# Designing an antibody Fv against cytochrome b5

Our target is cytochrome b5 from Tolypocladium: MRATMSKKFSTADVAPHRDDANGYWLIIENDVYDISSFMSEHPGGDKVLKRFAGKNATKAFWKYHSESVLKRYGAKYKIGEVGEAAKL

Here is our starting Fv, with its heavy (H:) and light (L:) chains each numbered sequentially: VH: QVQLVQSGGEVKKPGASVKVSCKASGYNIKKHPMSWVRQAPGQGLEWMGWILPIYENTKYAQKVQGRVSMTIDTHTSTANMELRSLRSDDTAVYYCAKHDDDDDYGGDIHGMDVWGQGTTVTVSS VL: DVVMTQSPLSLPVTLGQPASISCRSSQSLLDDDGDDDLSWFQQRPGQSPRRLIYKASNRDSGVPDRFSGSGSGTDFTLKISRVEAEDVGVYYCMQDDDVPPTFGGGTKVEIK

The predicted pose of the binder on its target:
């Protein structure tokens, strides 16, 4: 029985998303976030976000943030999860 | 000249509270994380917690969770650590320590680069 | 919590001879930038700790070049190429890759 599935991205799909041209994406836990529209509003500035853009930021995220940050803001920026898209 | 100057030593009875202050100069206290580390007589270093002012986040070591509060007063450039319900095994030297990072918080953190001189807290009946 | 294990616990050393202190972590300290989040501190008798090394191998400003850090992942070493009298004290490694930051148990360096 098939359930509705979220969009899947490999780490290679996420990696180029670390500049203005490609947008800024992060992996936190197993989820992928497009934070391009959040860059100028992040309280810690955009430099730390650029450092982790295109990468798995899970450790850094939990070092600085409480669980409530994902609960409060995560749904707005989440675009999918880590995984491999099925091939033919 | 980055400098951390702590309040003077204190003698307390079990069950009391102590507040240790740490005045920062030479940098913006709001920009860098501040840790508190203690050292019981003849013992090693034990991290107690930190405050990250710009993210409005504190984290405390499990051993002191529920008994400790850490705050920053940006107008006086002073960090404060309060430890409540003191026990004899809270006897220690308490240090504040600034974390080094690049030019913003959440950047590349290099550990505790500047330490206060320490504040001796003695808990005895 | 990440466990930091130092050896030896006590290190008597002859003036002018090298000293080597080992630190092992219970998990890799390699962060997302490829840096090892390991620092070394010196605590001279009666003094506050002083950072010597950050990110495993970077010497702080004002730290003599006889101090060097090396290693990666889980195994790290602090070396003093020629021990001097002022090097007496306790040396601690610390990781801050994961919360909570944790210290090793310390290595007491003494002149014999």
């Amino acid at each position: 029985m098939r359930a509705t599935m979220s969009k899947k991205f490999s780490t290679a799909d996420v990696a180029p998303h670390r500049d203005d041209a490609n947008g800024y994406w992060l992996i936190i836990e197993n989820d992928v976030y497009d934070i391009s529209s959040f860059m100028s509003e992040h309280p810690g500035g955009d430099k730390v976000l650029k450092r982790f853009a295109g990468k798995n930021a899970t450790k850094a995220f939990w070092k600085y943030h409480s669980e409530s940050v994902l609960k409060r803001y995560g749904a707005k920026y989440k675009i999918g999860e880590v995984g491999e898209a099925a091939k033919l | 000249q980055v400098q951390l100057v702590q309040s003077g030593g204190e003698v307390k009875k079990p069950g009391a509270s102590v507040k240790v202050s740490c005045k920062a100069s030479g940098y913006n206290i709001k920009k860098h994380p501040m840790s508190w580390v203690r050292q019981a007589p003849g013992q090693g270093l034990e991290w107690m917690g930190w405050i990250l002012p710009i993210y409005e986040n504190t984290k405390y070591a499990q051993k002191v969770q529920g008994r400790v509060s850490m705050t920053i007063d940006t107008h006086t450039s002073t960090a404060n650590m309060e430890l409540r319900s003191l026990r004899s095994d809270d006897t220690a030297v308490y240090y504040c320590a600034k974390h080094d990072d690049d030019d913003d918080y959440g950047g590349d953190i290099h550990g505790m680069d500047v330490w206060g001189q320490g504040t001796t807290v003695t808990v005895s009946s | 919590d990440v466990v930091m294990t130092q050896s030896p616990l006590s290190l008597p050393v002859t003036l002018g001879q090298p000293a080597s202190i080992s630190c092992r972590s219970s998990q890799s300290l390699l962060d997302d930038d490829g840096d090892d989040d390991l620092s070394w501190f010196q605590q001279r008798p009666g003094q506050s700790p002083r950072r010597l090394i950050y990110k495993a191998s970077n010497r702080d400003s004002g730290v003599p070049d006889r101090f060097s850090g090396s290693g990666s992942g889980t195994d790290f070493t602090l070396k003093i190429s020629r021990v001097e009298a002022e090097d007496v004290g306790v040396y601690y490694c610390m990781q801050d890759d994961d919360v909570p930051p944790t210290f090793g148990g310390g290595t007491k360096v003494e002149i014999k």

None of these binders has been made or tested; every structure and binding outcome is a prediction.

## Variant 1

We begin with H:Asp103→Pro, H:Asp104→Glu and H:Asp108→Ile in CDR-H3, plus L:Asp33→Asn in CDR-L1. Set against the starting design, this variant is predicted to be an equivalent binder.

The salt bridges from H:Asp103, H:Asp108 and L:Asp33 to the target's Lys47, Arg51 and Lys55 disappear (target residues carry no prefix). In exchange, H:Ile108 settles against Val48, Arg51, Phe52 and Tyr64, so nonpolar contact may offset the lost charge pairs. The starting design remains our parent sequence, the best so far and the one we mutate next.

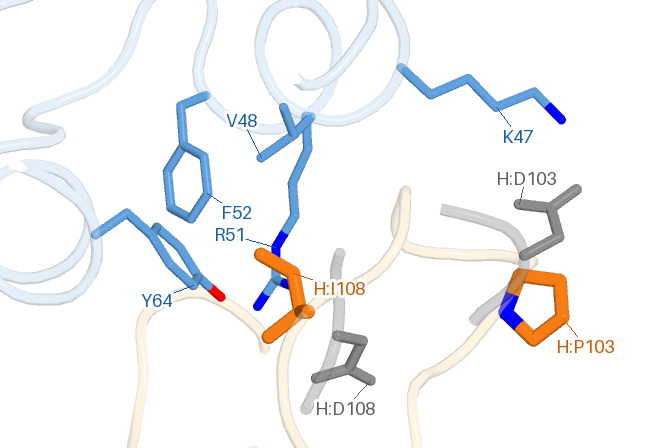
H:Asp108→Ile and H:Asp103→Pro, with old side chains in gray, new ones in orange, and target Lys47, Val48, Arg51, Phe52 and Tyr64 in blue. Here and below, any dashes link polar atoms that lie close in one sampled model; the text goes by what most predictions agree on, which may be fewer bonds.

## Variant 2

Relative to the parent sequence, H:Asp104→Glu alone is expected to bind about the same. The aspartate only grazes Gly44, and the longer glutamate finds no lasting partner, so little seems to be at stake. Elsewhere, L:Asp97 loses its packing against Lys59. We keep the parent sequence.

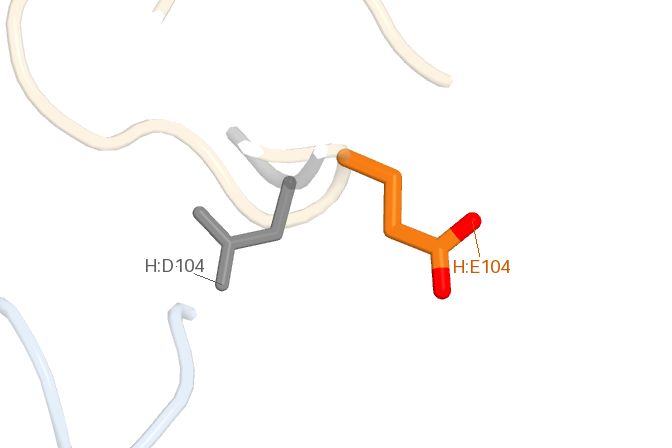
H:Asp104→Glu, with the old binder laid onto the new pose and no target residue close enough to draw.

## Variant 3

Now we evaluate H:Trp50→Tyr with H:Tyr55→Leu, in CDR-H2. This Fv is predicted to bind more weakly than the parent sequence, so we drop it.

H:Trp50 normally lies against Lys63, and H:Tyr55 against His42, Gly44, Tyr64 and His65. Smaller side chains may cover that surface less well, but the variant has no reliable placement, and we cannot separate the two mutations.

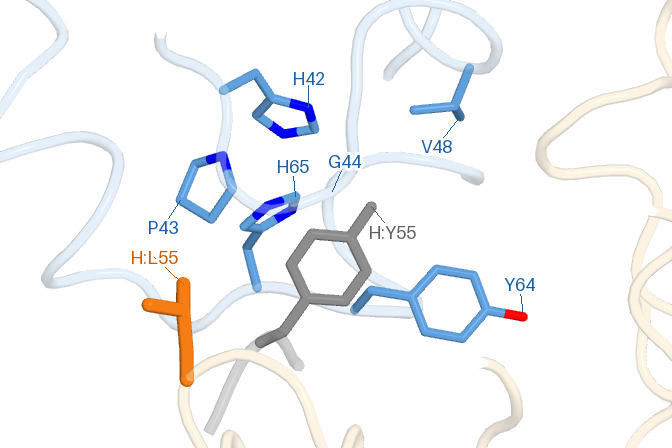
H:Tyr55→Leu beside target His42, Pro43, Gly44, Tyr64 and His65.

## Variant 4

The H:Asp108→Trp variant, set against the parent sequence, is an equivalent binder in the prediction. It gives up the salt bridge to Arg51 and lays its ring against Phe52, Ala60 and Tyr64, while neighbouring H:Ile109 gains a backbone hydrogen bond to Tyr64. That looks like an even trade of charge for nonpolar surface, and we do not adopt it.

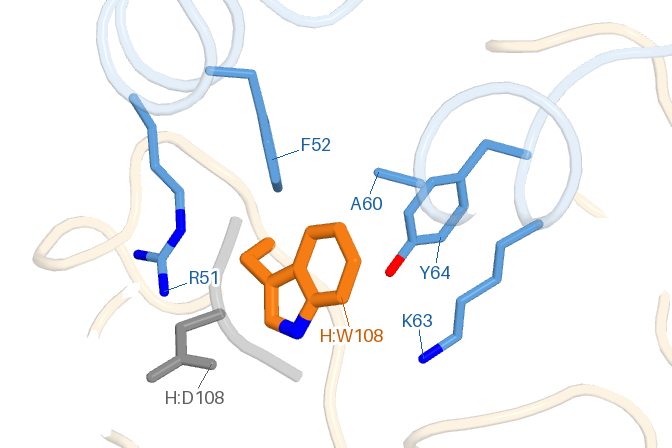
H:Asp108→Trp among target Arg51, Phe52, Ala60 and Tyr64.

## Variant 5

Relative to the parent sequence, H:Asp102→Gly is modelled as binding much the same. Neither residue holds a contact with the target, which suggests that this CDR-H3 side chain contributes little. The aspartate stays.

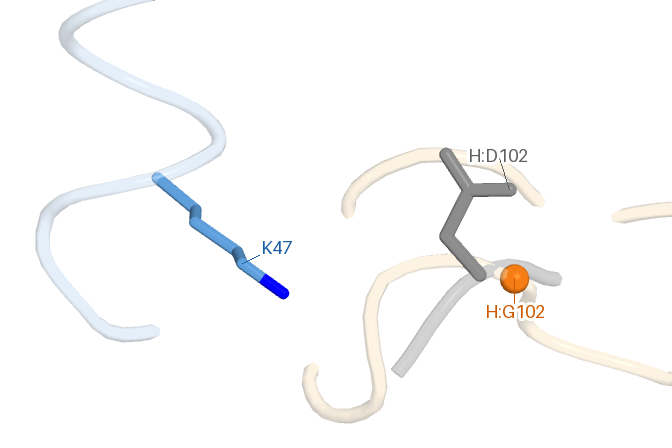
H:Asp102→Gly with target Lys47.

## Variant 6

Next we evaluate H:Leu52→Ile, H:Tyr55→Asn and H:Asn57→Trp in CDR-H2, together with L:Asp33→Tyr. Predicted binding is weaker than for the parent sequence, which we retain.

All the original heavy-chain residues here meet Tyr64, with H:Asn57 hydrogen-bonding to its backbone, while L:Asp33 pairs with Arg51 and Lys55. Losing the H:Tyr55 ring or crowding in a tryptophan could be costly, but the new pose is too uncertain to tell us.

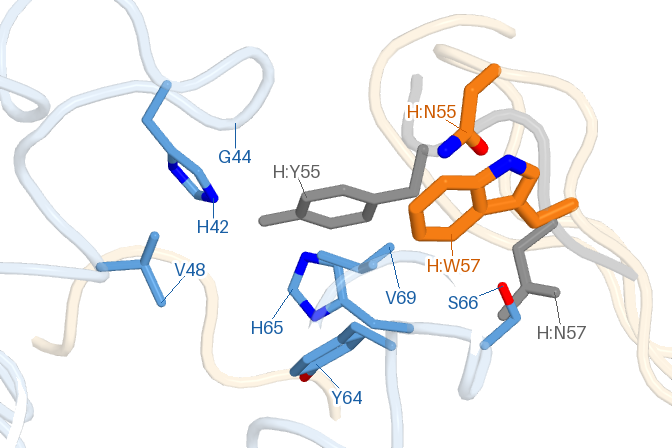
H:Tyr55→Asn and H:Asn57→Trp, laid onto the earlier design's pose, near target His42, Gly44, Tyr64, His65 and Ser66.

## Variant 7

The L:Leu30→Tyr variant is computed to be as good a binder as the parent sequence. This CDR-L1 leucine just brushes Lys59, and the tyrosine makes no steady use of its ring. A backbone hydrogen bond appears from H:Gly107 to Tyr64 without evident benefit, so we keep the leucine.

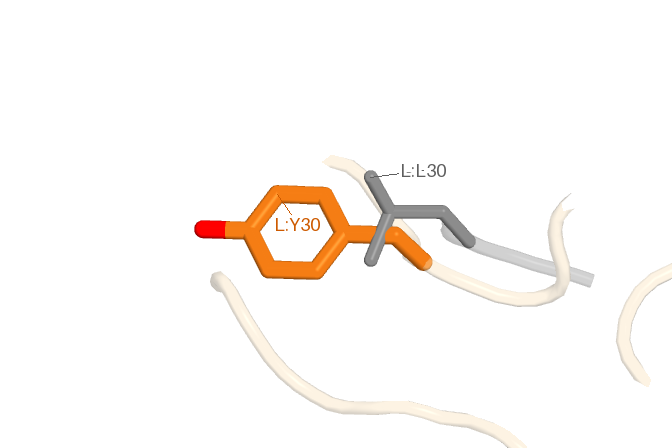
L:Leu30→Tyr, with no target residue near enough to show.

## Variant 8

Relative to the parent sequence, the combination of H:Trp50→Ala, H:Leu52→Trp, H:Asp108→Tyr and L:Leu30→Gln is expected to bind worse, and we discard it.

It removes the large ring beside Lys63, adds bulk where leucine meets Tyr64, and takes a charge partner from Arg51. A gap next to an overfilled spot is a plausible explanation, though we have no trustworthy pose to check it against.

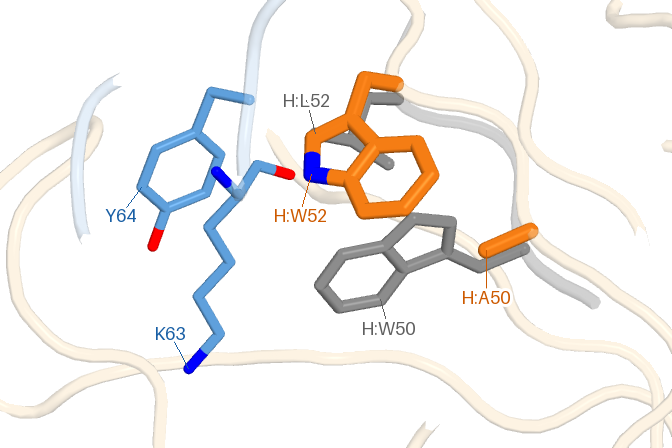
H:Leu52→Trp and H:Trp50→Ala beside target Lys63 and Tyr64.

## Variant 9

Let's evaluate H:Asp104→Tyr with L:Asp97→Asn, the latter in CDR-L3. This Fv is predicted to bind about as strongly as the parent sequence.

The tyrosine skims Gly44, just as the aspartate does. L:Asn97 replaces a salt bridge to Lys59 with hydrogen bonds, so a neutral polar partner apparently suffices there. Neither mutation goes forward.

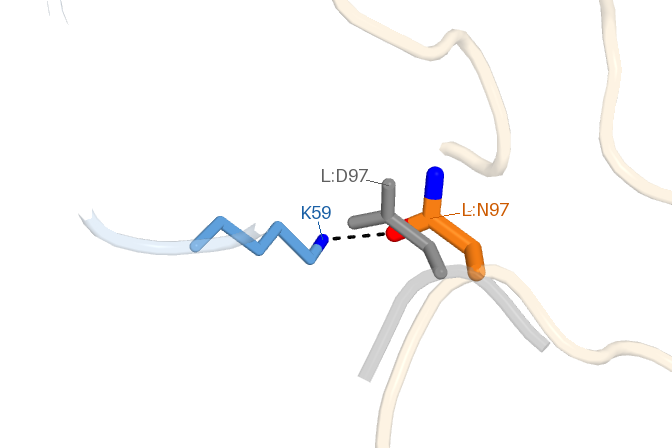
L:Asp97→Asn next to target Lys59.

## Variant 10

The H:Tyr105→His variant, set against the parent sequence, is modelled as an equivalent binder. This CDR-H3 tyrosine makes only glancing contact with Gly44 and Val48, so the smaller histidine, which has no stable contact, probably forfeits little. We keep the tyrosine.

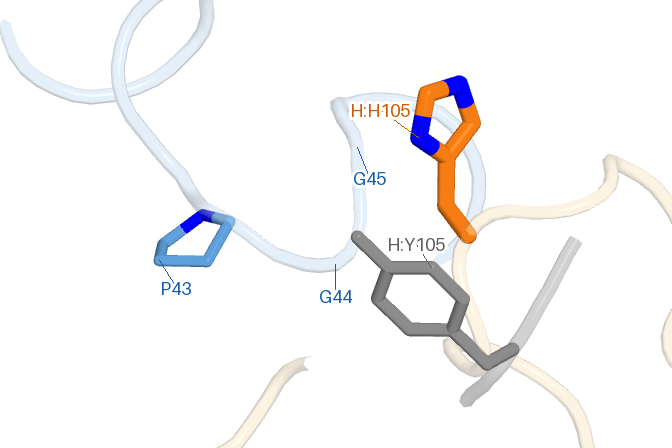
H:Tyr105→His near target Pro43, Gly44 and Gly45.

## Variant 11

Relative to the parent sequence, L:Asp31→Trp is predicted to bind worse, and we leave it behind. The aspartate hardly reaches Arg51, and the variant cannot be placed with confidence, so contacts do not explain the loss. Perhaps CDR-L1 cannot accommodate the bulk, or the negative charge helps near this basic surface.

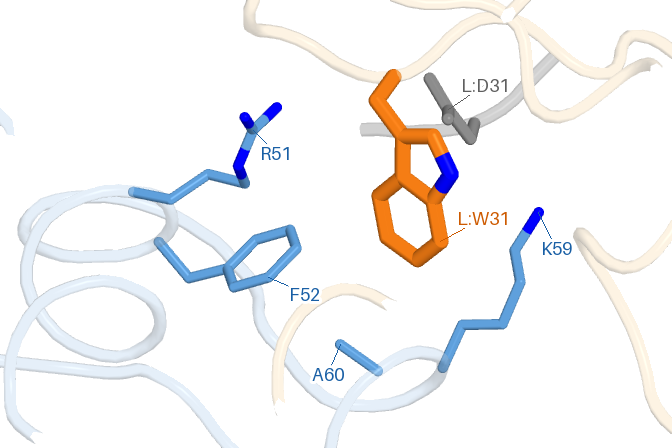
L:Asp31→Trp with target Arg51, Phe52, Lys59 and Ala60.

## Variant 12

We now evaluate H:Asn57→Ser with H:Ile109→Phe. This Fv is predicted to bind more strongly than the parent sequence, and takes its place.

In CDR-H2, the smaller serine preserves the hydrogen bond to the Tyr64 backbone. In CDR-H3, phenylalanine still rests on Tyr64 and adds a backbone hydrogen bond to it. H:Trp50 now reaches Tyr64 too, although L:Asp97 loses its packing against Lys59. A closer fit around Tyr64 may explain the gain, but we cannot credit either mutation alone.

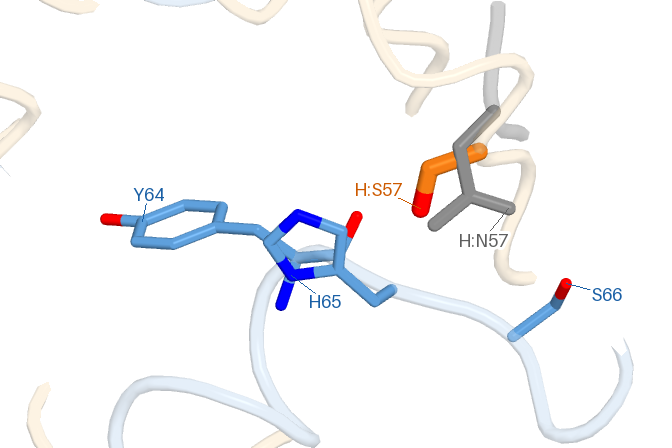
H:Asn57→Ser beside target Tyr64, His65 and Ser66.

## Variant 13

The variant with H:Leu52→Ile, H:Asp104→Glu, H:Asp108→Ile and L:Asp33→Phe is computed to be a stronger binder than our new parent sequence. All four mutations go forward.

L:Phe33 trades salt bridges to Arg51 and Lys55 for a seat on the helix bearing Val48, Arg51 and Phe52. H:Ile108 likewise gives up Arg51 and joins H:Ile52 against Tyr64. Backbone hydrogen bonds form from H:Glu104 to Lys47 and from L:Asp32 to Arg51, while H:Ile54 slips off Pro43.

Remember that variant 1 also has H:Glu104 and H:Ile108, with no predicted gain. That makes the phenylalanine a tempting explanation, but too much else differs to be sure.

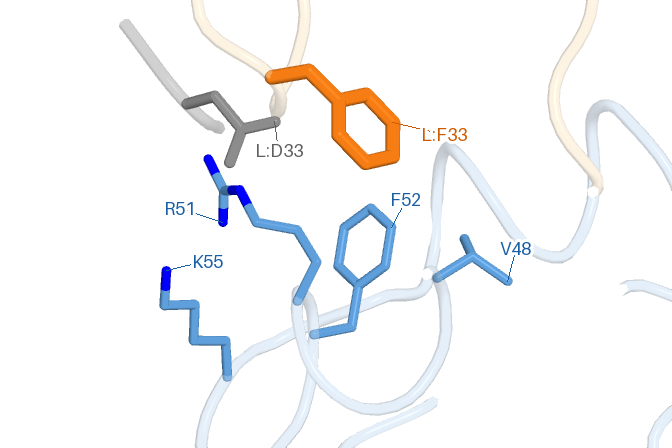
L:Asp33→Phe with target Val48, Arg51, Phe52 and Lys55.

## Variant 14

Relative to the parent sequence, L:Asp97→Ser is expected to bind about the same. Serine loses the salt bridge to Lys59 and only brushes that residue and Lys63, while H:Ile54 returns to Pro43. As in variant 9, this charge pair appears dispensable. The parent sequence stands.

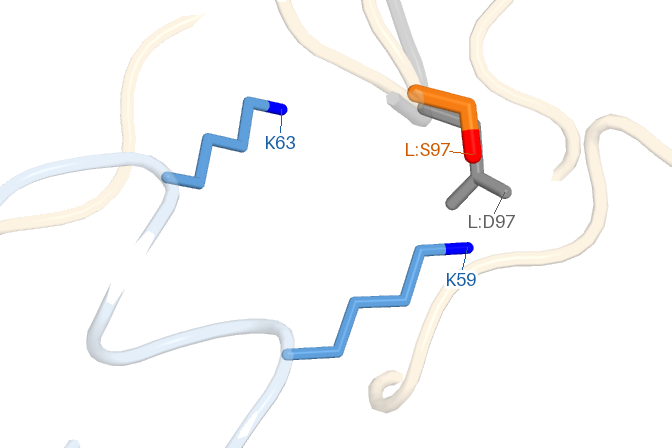
L:Asp97→Ser near target Lys59 and Lys63.

## Variant 15

Here we evaluate H:Tyr55→His, H:Gly107→Thr, H:Ile108→Leu and L:Phe33→Ile. This Fv is predicted to bind far more weakly than the parent sequence, so we keep none of them.

We have shrunk the ring that spans His42, Pro43, Gly44, Tyr64 and His65, and removed the one on Val48, Arg51 and Phe52. Near Tyr64, we have also reshaped a side chain and replaced a flexible CDR-H3 glycine. Any of these could hurt, and no dependable pose emerges to guide us.

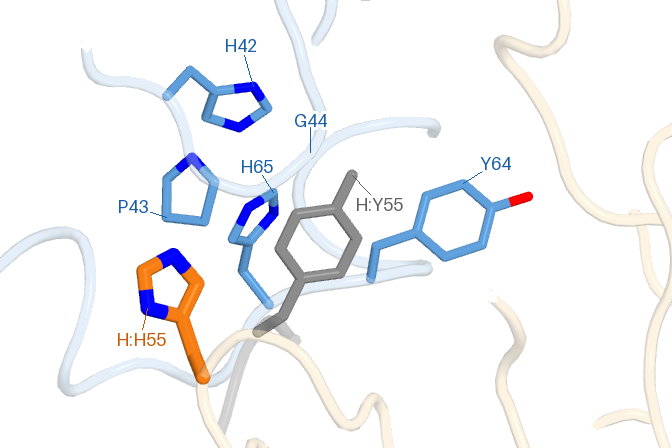
H:Tyr55→His among target His42, Pro43, Gly44, Tyr64 and His65.

## Variant 16

The H:Pro33→Ala variant, set against the parent sequence, is a stronger binder in the prediction, and we carry it forward.

Neither residue at this CDR-H1 position makes lasting contact with the target, so the effect is presumably indirect. Over in CDR-H3, H:Tyr105 gains contact with Val48. Removing a rigid proline may let the loops settle differently, though the contacts do not establish that.

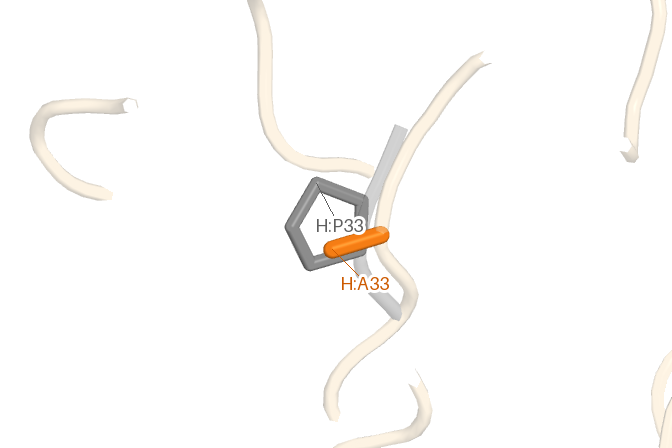
H:Pro33→Ala, with no target residue within drawing distance.

## Variant 17

Relative to the parent sequence, H:Phe109→Arg is predicted to bind far worse, so the phenylalanine stays.

Arginine scarcely meets Tyr64, losing both the close packing and the backbone hydrogen bond. The disturbance spreads, as H:Tyr55 leaves Pro43 and H:Tyr105 leaves Arg51. Here a single mutation is responsible. A flexible, positive side chain probably suits neither the Tyr64 ring nor the basic surface around it.

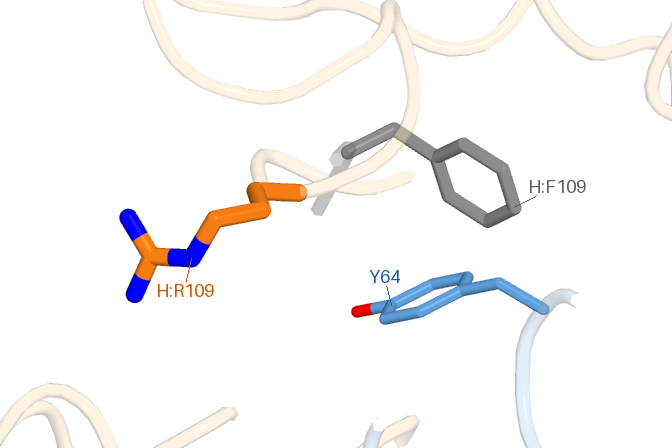
H:Phe109→Arg beside target Tyr64.

## Variant 18

We evaluate H:Lys30→Thr, in CDR-H1. This Fv is modelled as binding about as strongly as the parent sequence. Neither side chain engages the target steadily, which probably explains why losing the charge matters so little. We keep the lysine.

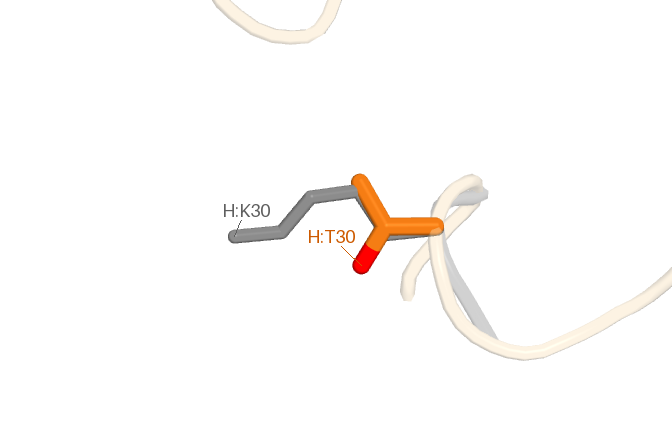
H:Lys30→Thr, with no target residue close enough to appear.

## What this target wants from a binder

Our best design overall is variant 16: VH: QVQLVQSGGEVKKPGASVKVSCKASGYNIKKHAMSWVRQAPGQGLEWMGWIIPIYESTKYAQKVQGRVSMTIDTHTSTANMELRSLRSDDTAVYYCAKHDDDDEYGGIFHGMDVWGQGTTVTVSS VL: DVVMTQSPLSLPVTLGQPASISCRSSQSLLDDFGDDDLSWFQQRPGQSPRRLIYKASNRDSGVPDRFSGSGSGTDFTLKISRVEAEDVGVYYCMQDDDVPPTFGGGTKVEIK

It carries H:Pro33→Ala, H:Leu52→Ile, H:Asn57→Ser, H:Asp104→Glu, H:Asp108→Ile, H:Ile109→Phe and L:Asp33→Phe. It is predicted to bind far better than the starting Fv, and its interface is modelled with confidence.

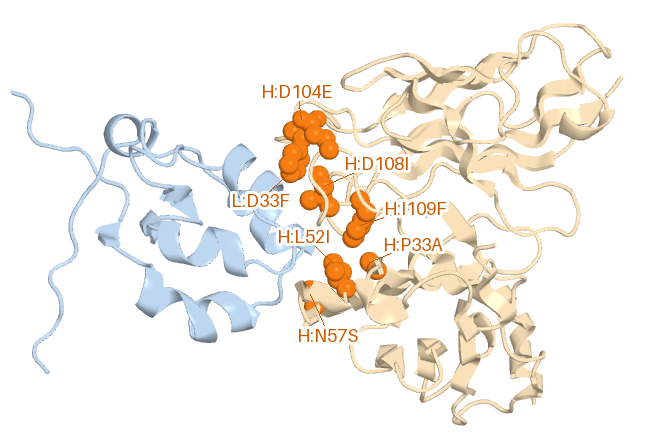
The whole final complex, with the target in pale blue, the binder in pale orange, and side chains that differ from the start as orange spheres.

So what do the predictions favor? First, surround Tyr64 with nonpolar side chains, as H:Ile52, H:Ile108 and H:Phe109 do. Let a small polar residue such as H:Ser57 hydrogen-bond to its backbone.

Second, they favor aromatic rings over the adjoining surface: H:Tyr55 across the His42 loop and His65, H:Trp50 along Lys63, and L:Phe33 and H:Tyr105 against Val48 and Arg51. Lysine and arginine have long carbon stems, so they offer packing surface as well as charge. Most of this evidence comes from grouped mutations, which leaves each ring's share uncertain.

Third, individual salt bridges seem negotiable. L:Asp97 can become neutral, and H:Asp108 nonpolar, at no evident predicted cost. Look beyond the direct contacts too, since H:Ala33 is favored over proline.

Finally, the predictions argue against arginine in place of H:Phe109, tryptophan in place of L:Asp31, and combinations that shrink H:Trp50 or H:Tyr55.